# Antibody substitutions against a HicB family antitoxin

The target was a type II toxin-antitoxin system HicB family antitoxin: MKFTIIIEEGEDGYLLSEVVELSGCRSQAKSYEELIRRTRKAILVYLEAEKPQRLTRFVGIRQIDVEA

The starting antibody Fv, numbered sequentially along each chain: VH: EVQLVESGGGLVQPGGSLRLSCAASGFTISSYEMNWVRQAPGKGLEWVGFIYIFAGRPTTEYSTSVKGRFTISRDNSKNTLYLQMNSLRAEDTAVYYCARAAKYPSPDFWGQGTLVTVSS VL: DIQMTQSPSSLSASVGDRVTITCRASSSVVEVHWYQQKPGKAPKLLIYDTDKLESGVPSRFSGSGSGTDYTLTISSLQPEDFATYYCQQYLFNRFTFGQGTKLEIK

Predicted starting complex, target first:
């Protein structure tokens, strides 16, 4: 089963994740490897209580530049 | 240095309203999860709610005890967090803390609190 | 919501004692945080993500646990450790605290 995560860097240099398919499933870590490990742990706990939400087939996330 | 200063507490009658403010300095409020936590006199901590932004999207959540009556907002230009409290009840009497969570979801810096007393 | 039940509700102990406080969740949670609160003061984060020490917290504090059962341990109690301790969980962005454990000098 695959899950989509969005990763950001916080102001203090910690990496932050949220799982798109599981509302409120958030994790943090100092490294990418640790973040992924902790996110997997969090997903497993959330799946005990809730099924993932998916409306359509996932194809990607992209960043685009817009001049404003 | 990081500071959080709550204000706006006071005495209010049941059914009344108050707005609490939390002025932040030493960090940008919109870059962190911000929480309200309350403590009734002589009692334990109770989470009230939070606001944070992730992936450009704001999220707010509230405890079931206040949902529908309380609203969290912020003014980024003033670096200030707000708690609008409506339809106040005696059980809302507490010291209200604002708290930052840099290591979310764990509040790591707390203000000194402001007392709200709901009494006739 | 997930309820967090702390044991004991209060505890008397002497300087140098090893103290263990437990926190039980009504269902599985991801991580538990621990806070210290002294009278008239705001709470202070001690342990985040079950077992990680917050900056500036002495190494005599430790945390452990998984699933529904979590513990905070003070290996050798110091005079400044007499306070009330709270656990907290955050599943589904809905935070709940334990009722608190008051640690008093014997």

All structures and binding effects described here were computed, and none was measured.

## Mutant 1

Tyrosine in place of heavy Phe54, with asparagine in place of light Lys52, was predicted to make the antibody a far weaker binder than the starting design, which remained the current lead. In CDR-H2, Phe54 had lain against target Ile6, Glu8, Leu16, Ser17 and Glu18, while light Lys52 had formed a salt bridge with target Glu34. The mutant could not be placed reliably on the target, so the cause remained unclear.

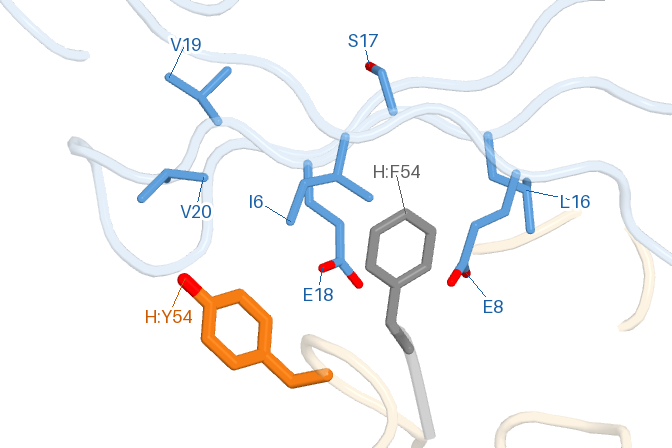
Tyrosine (orange) in place of heavy Phe54 (gray), with target residues in blue, including Ile6, Leu16 and Glu18. Dashes in these pictures mark polar contacts in a single prediction; the discussion ignores those that don't recur across predictions.

## Mutant 2

With aspartate in place of light Val29 and glutamate in place of light Asp49, the antibody bound worse in the model, and both were dropped. Asp49, in CDR-L2, had paired with target Arg38; the longer glutamate instead hydrogen-bonded to target Tyr14 in a shifted pose. Position 29 only grazed the target either way. Keeping the charge had not kept the salt bridge, though either substitution could have caused the shift.

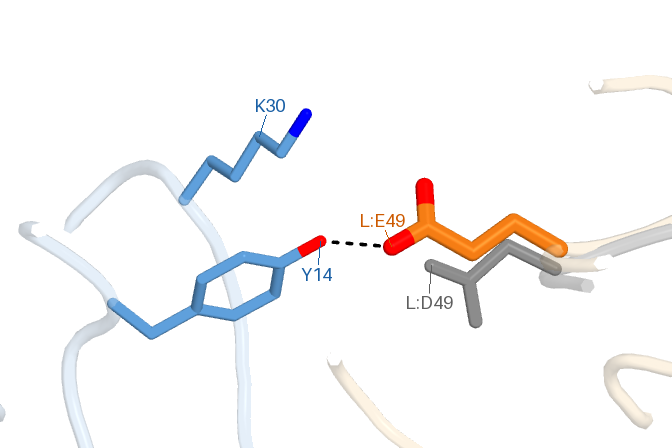
Glutamate in place of light Asp49 near target Tyr14 and Lys30, with the old binder laid onto the new pose.

## Mutant 3

Predicted affinity with lysine in place of heavy Arg57 and leucine in place of heavy Pro105 stood above that of the current lead, and this mutant took over. Position 57 had no lasting contact before or after. In CDR-H3, Pro105 had only brushed target Arg26, whereas leucine packed against Arg26 and Gln28 and made a backbone hydrogen bond to Gln28. Leucine supplies the amide hydrogen that proline lacks, which may have helped. Neighbouring heavy Tyr104 also gained contacts with target Tyr14 and Glu34.

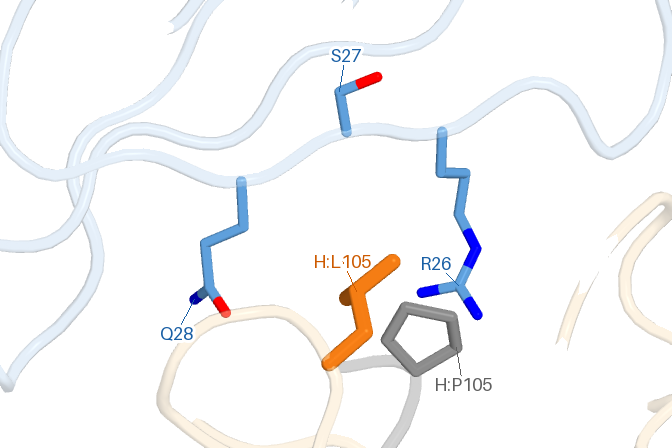
Leucine in place of heavy Pro105, beside target Arg26 and Gln28.

## Mutant 4

Valine in place of heavy Phe54, with asparagine in place of light Ser28, impaired predicted binding, and the lead was unchanged. Of the broad strand surface under the phenyl ring, valine reached only target Glu18, and heavy Tyr52 lost its hydrogen bond to that residue. Asn28 bonded to target Glu48, which serine had scarcely reached in the lead, but this apparently could not repay the lost packing.

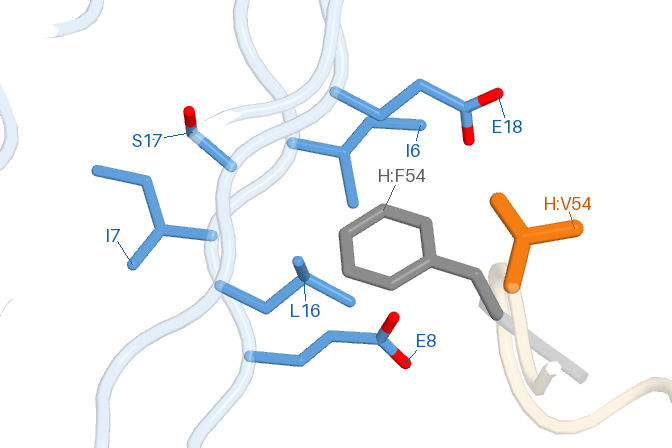
Valine in place of heavy Phe54, with target Ile6, Leu16 and Glu18.

## Mutant 5

Computed binding with isoleucine in place of heavy Ala102 and tyrosine in place of light Phe95 surpassed that of the current lead, and both were kept. Alanine had hardly reached target Asp12 and Gln28; isoleucine settled against target Tyr14, a plausible hydrophobic gain. Position 95 stayed at the fringe of target Arg26. Heavy Tyr32 gained a hydrogen bond to target Asp12 and light Tyr90 one to the backbone of target Gly24, although light Glu31 lost its salt bridge to target Lys41.

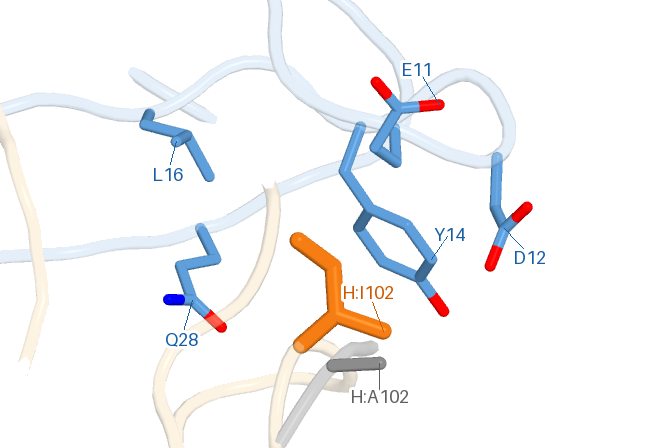
Isoleucine in place of heavy Ala102, near target Asp12, Tyr14 and Gln28.

## Mutant 6

Phenylalanine in place of heavy Pro107, with glycine in place of light Phe92, was predicted to strengthen binding, and this mutant became the current lead. Position 107 made no sustained contact in either form. Phe92, in CDR-L3, had rested on target Tyr46, Ala49 and Glu50 and made a backbone hydrogen bond to Tyr46. Glycine gave up nearly all of this, while light Asn93 regained packing against target Gly24. The contacts did not explain the gain, though loop conformation might.

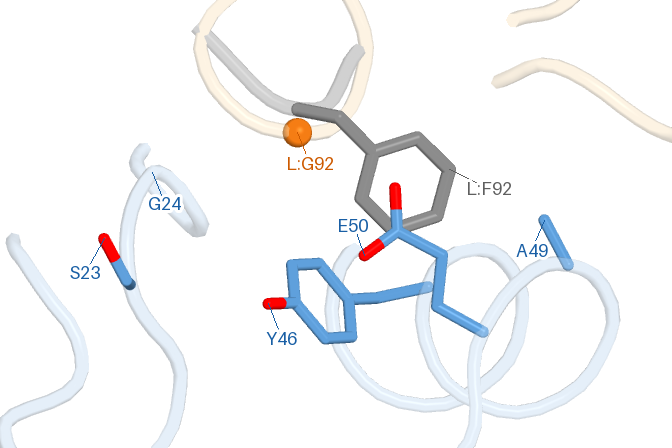
Glycine in place of light Phe92, near target Gly24, Tyr46 and Glu50.

## Mutant 7

With arginine in place of heavy Tyr52 and valine in place of light Glu31, the antibody bound far worse in the model and was set aside. Tyr52 had lain across target Glu18 and Arg26, hydrogen-bonding to the glutamate. Arginine formed a salt bridge with Glu18 but brought positive charge close to Arg26. Valine, meanwhile, forfeited the salt bridge to target Arg38. Both changes probably worsened the charge match.

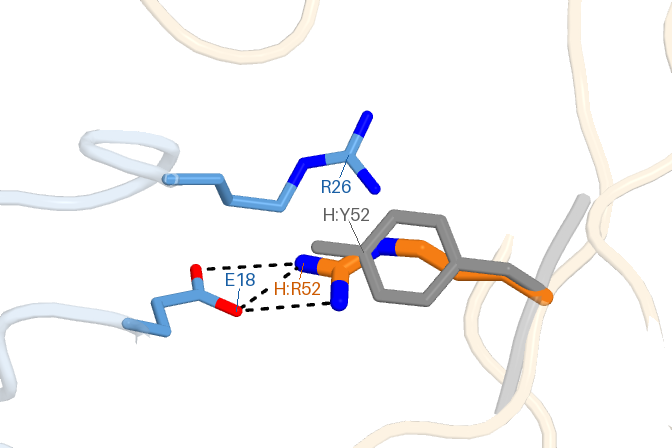
Arginine in place of heavy Tyr52, beside target Glu18 and Arg26.

## Mutant 8

Predicted affinity with isoleucine in place of heavy Arg100 and tyrosine in place of light Gly92 fell below that of the current lead, which stayed. Unlike glycine, tyrosine packed against target Tyr46 and Glu50 and hydrogen-bonded to the backbone of Val45 and Tyr46. But position 100 lost its faint contact with target Asp12, and heavy Ile102 and Tyr32 left target Tyr14 and Asp12, respectively. Those losses may have outweighed the new ring.

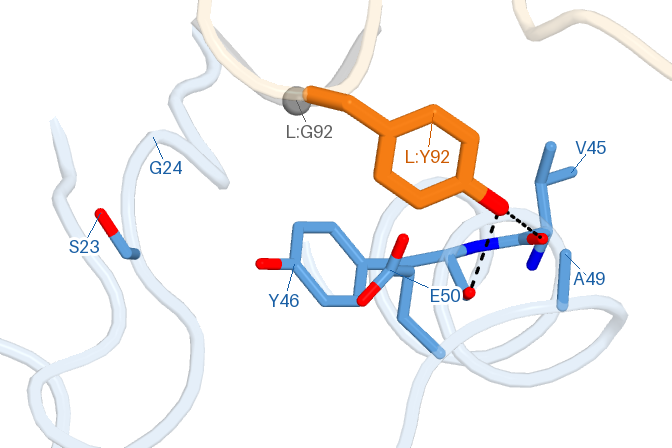
Tyrosine in place of light Gly92, near target Val45, Tyr46 and Glu50.

## Mutant 9

Asparagine in place of heavy Ser31, with glycine in place of heavy Tyr104, weakened computed binding, and neither was retained. Asn31 added a hydrogen bond to target Glu11, which serine had simply rested against. Tyr104 had packed against target Tyr14, Gln28, Ala29, Glu34 and Arg38 and hydrogen-bonded to Glu34. Glycine kept only the backbone bond to Gln28, so the missing side chain was the likelier cause.

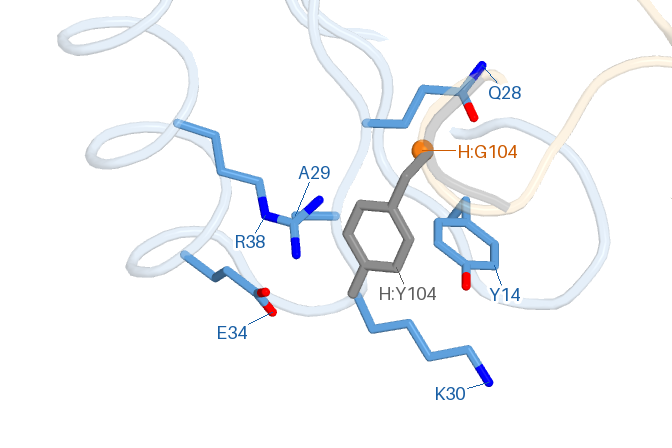
Glycine in place of heavy Tyr104, with target Tyr14, Gln28, Glu34 and Arg38.

## Mutant 10

Modelled binding with tryptophan in place of heavy Tyr104 and asparagine in place of light Tyr90 trailed far behind that of the current lead, which held. Tryptophan kept most of the packing and added a bond to the backbone of target Gln28, but lost target Glu34. Light Tyr90 had packed against and hydrogen-bonded to target Gly24 and Arg26, and the shorter asparagine held neither. Both tyrosines may have mattered.

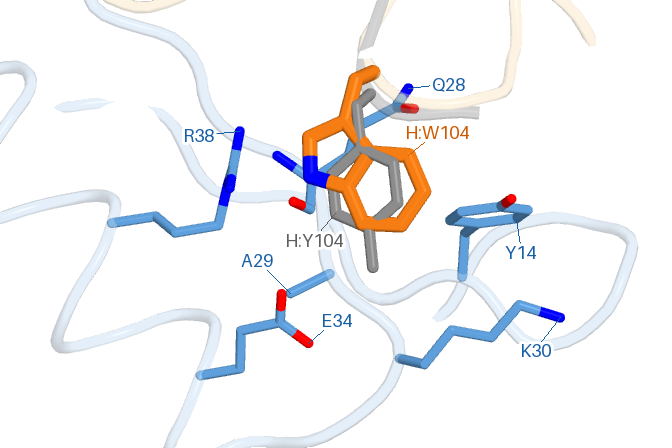
Tryptophan in place of heavy Tyr104, among target Tyr14, Gln28, Glu34 and Arg38.

## Mutant 11

Leucine in place of heavy Arg100, with glutamine in place of light Tyr95, was predicted to make binding far weaker, and both were discarded. Arg100 had only skirted target Asp12, which leucine did not hold, and position 95 remained marginal to target Arg26. Such light contacts could not explain so large a loss. Heavy Tyr32 did let go of target Glu11 and Asp12, suggesting that the replaced residues had supported the loops.

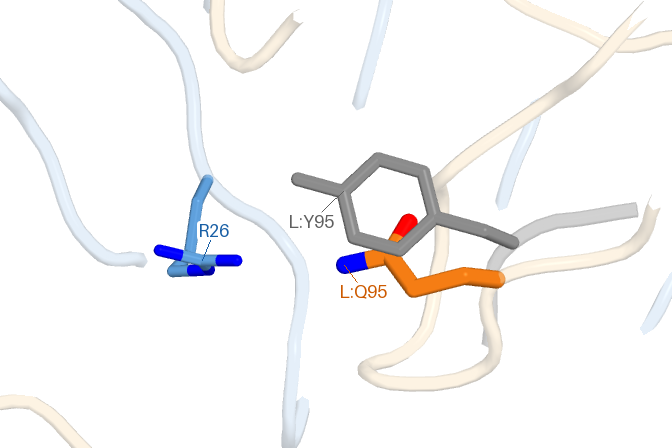
Glutamine in place of light Tyr95, near target Arg26.

## Mutant 12

With asparagine in place of heavy Phe54 and glutamine in place of heavy Leu105, the antibody bound worse in the model, leaving the lead in place. Asparagine traded the ring's broad packing for a hydrogen bond to target Glu18, from which heavy Tyr52 disengaged. Glutamine lost leucine's packing on target Arg26 and Gln28, along with the backbone bond. Polar amides seemed poor replacements for these nonpolar surfaces.

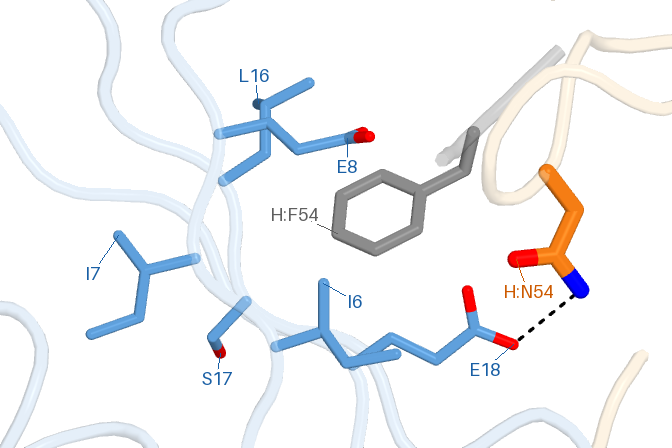
Asparagine in place of heavy Phe54, with target Ile6, Leu16 and Glu18.

## Mutant 13

Predicted affinity with histidine in place of heavy Lys103 and alanine in place of light Val30 stood below that of the current lead, so neither went forward. Histidine kept lysine's packing on target Tyr14 and added hydrogen bonds to Asp12 and Tyr14, but heavy Tyr32 lost target Glu11 and Asp12. In CDR-L1, alanine retained the backbone bond to target Lys41 but not valine's packing against Lys41, Ala42 and Val45. It was probably too small for that helix face.

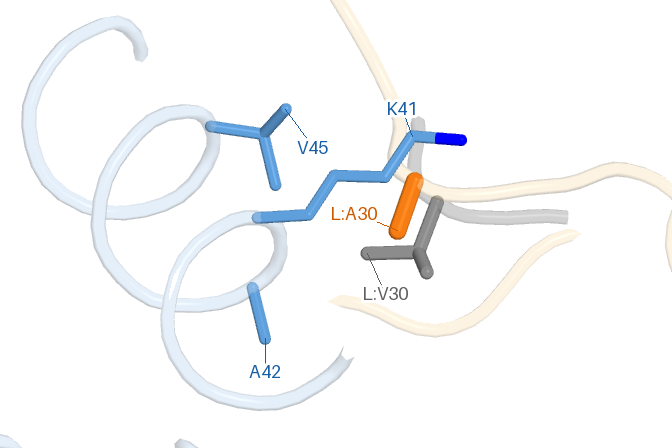
Alanine in place of light Val30, facing target Lys41, Ala42 and Val45.

## Mutant 14

Phenylalanine in place of heavy Tyr104, with tyrosine in place of light Val30, impaired computed binding, and the lead again stood. Phenylalanine preserved most of the packing but, lacking the hydroxyl, lost the hydrogen bond to target Glu34. Light Tyr30 lay against target Arg38 and Lys41, giving up Ala42, Val45 and the backbone bond to Lys41. The ring may have been too bulky for valine's place.

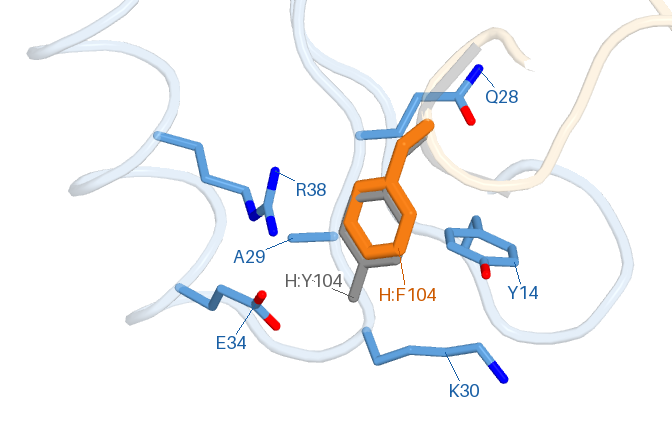
Phenylalanine in place of heavy Tyr104, among target Tyr14, Gln28, Glu34 and Arg38.

## Mutant 15

Predicted binding with tyrosine in place of heavy Glu33 and valine in place of light Leu91 fell far short of that of the current lead, and both were rejected. Tyr33 hydrogen-bonded to and packed against target Arg26 but could not reproduce glutamate's salt bridge, and light Tyr90 lost its packing there. Valine kept target Val45 but not Tyr46, which leucine had also reached. Lost charge pairing and shorter reach could both have contributed.

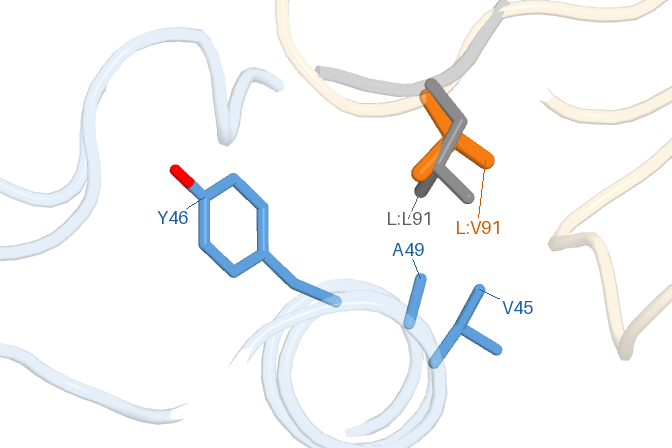
Valine in place of light Leu91, near target Val45 and Tyr46.

## Mutant 16

Leucine in place of heavy Phe50, with glutamine in place of light Tyr48, was predicted to weaken binding, and neither was adopted. Position 50 only brushed target Arg26 either way, while framework Tyr48 had a faint contact with target Tyr14 that glutamine lost. The effect may have been indirect, since heavy Tyr32 left target Asp12 and heavy Tyr52 stopped packing against target Glu18.

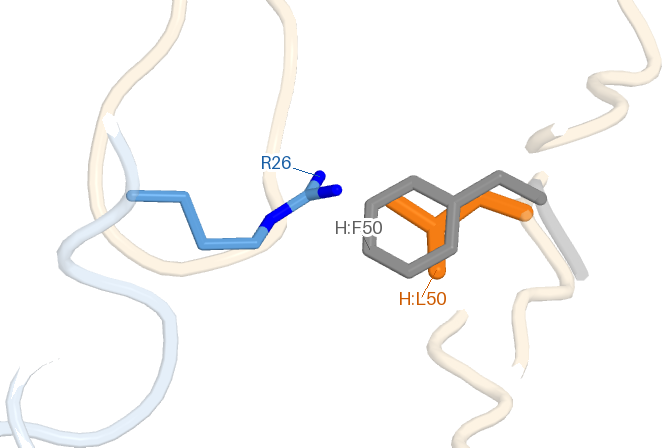
Leucine in place of heavy Phe50, near target Arg26.

## What the target wants from a binder

The best design was mutant 6, with far stronger predicted binding than the start. It carried heavy Lys57, Ile102, Leu105 and Phe107 and light Gly92 and Tyr95.

Its sequence: VH: EVQLVESGGGLVQPGGSLRLSCAASGFTISSYEMNWVRQAPGKGLEWVGFIYIFAGKPTTEYSTSVKGRFTISRDNSKNTLYLQMNSLRAEDTAVYYCARAIKYLSFDFWGQGTLVTVSS VL: DIQMTQSPSSLSASVGDRVTITCRASSSVVEVHWYQQKPGKAPKLLIYDTDKLESGVPSRFSGSGSGTDYTLTISSLQPEDFATYYCQQYLGNRYTFGQGTKLEIK

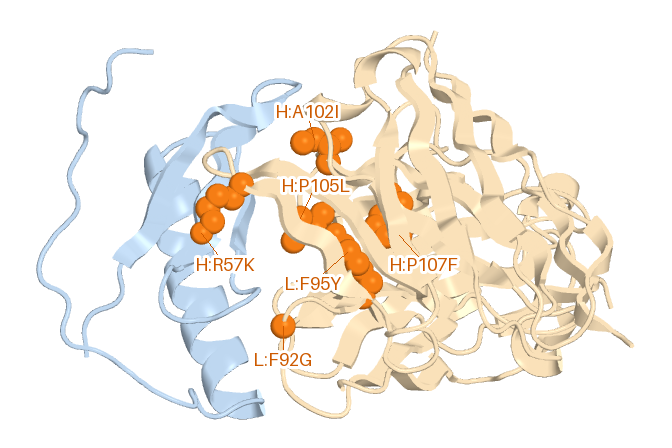
The final complex, with the target pale blue, the binder pale orange and side chains that differ from the start as orange spheres.

Substitutions came in pairs, so individual preferences remained inferences. On the target's strands, the predictions favored phenylalanine at heavy 54 over target Ile6 and Leu16, and aliphatic bulk at heavy 102 and 105 against target Tyr14, Arg26 and Gln28. They favored tyrosine where packing and hydrogen bonding were both available: heavy 32 at target Asp12, heavy 52 at target Glu18, heavy 104 at target Glu34, and light 90 at target Gly24 and Arg26.

Against the helix bearing target Val45 and Tyr46, they favored valine at light 30 and leucine at light 91, with no need for a ring at light 92. Acidic side chains suited the target's arginines, with heavy Glu33 facing Arg26 and light Glu31 and Asp49 facing Arg38.

The predictions argued against placing positive charge beside target Arg26, removing those acids, or trading broad packing for an isolated hydrogen bond. They also counselled caution with heavy Arg100 and Phe50 and light Tyr48 and Tyr95, which hardly touched the target but may have held the binding loops in shape.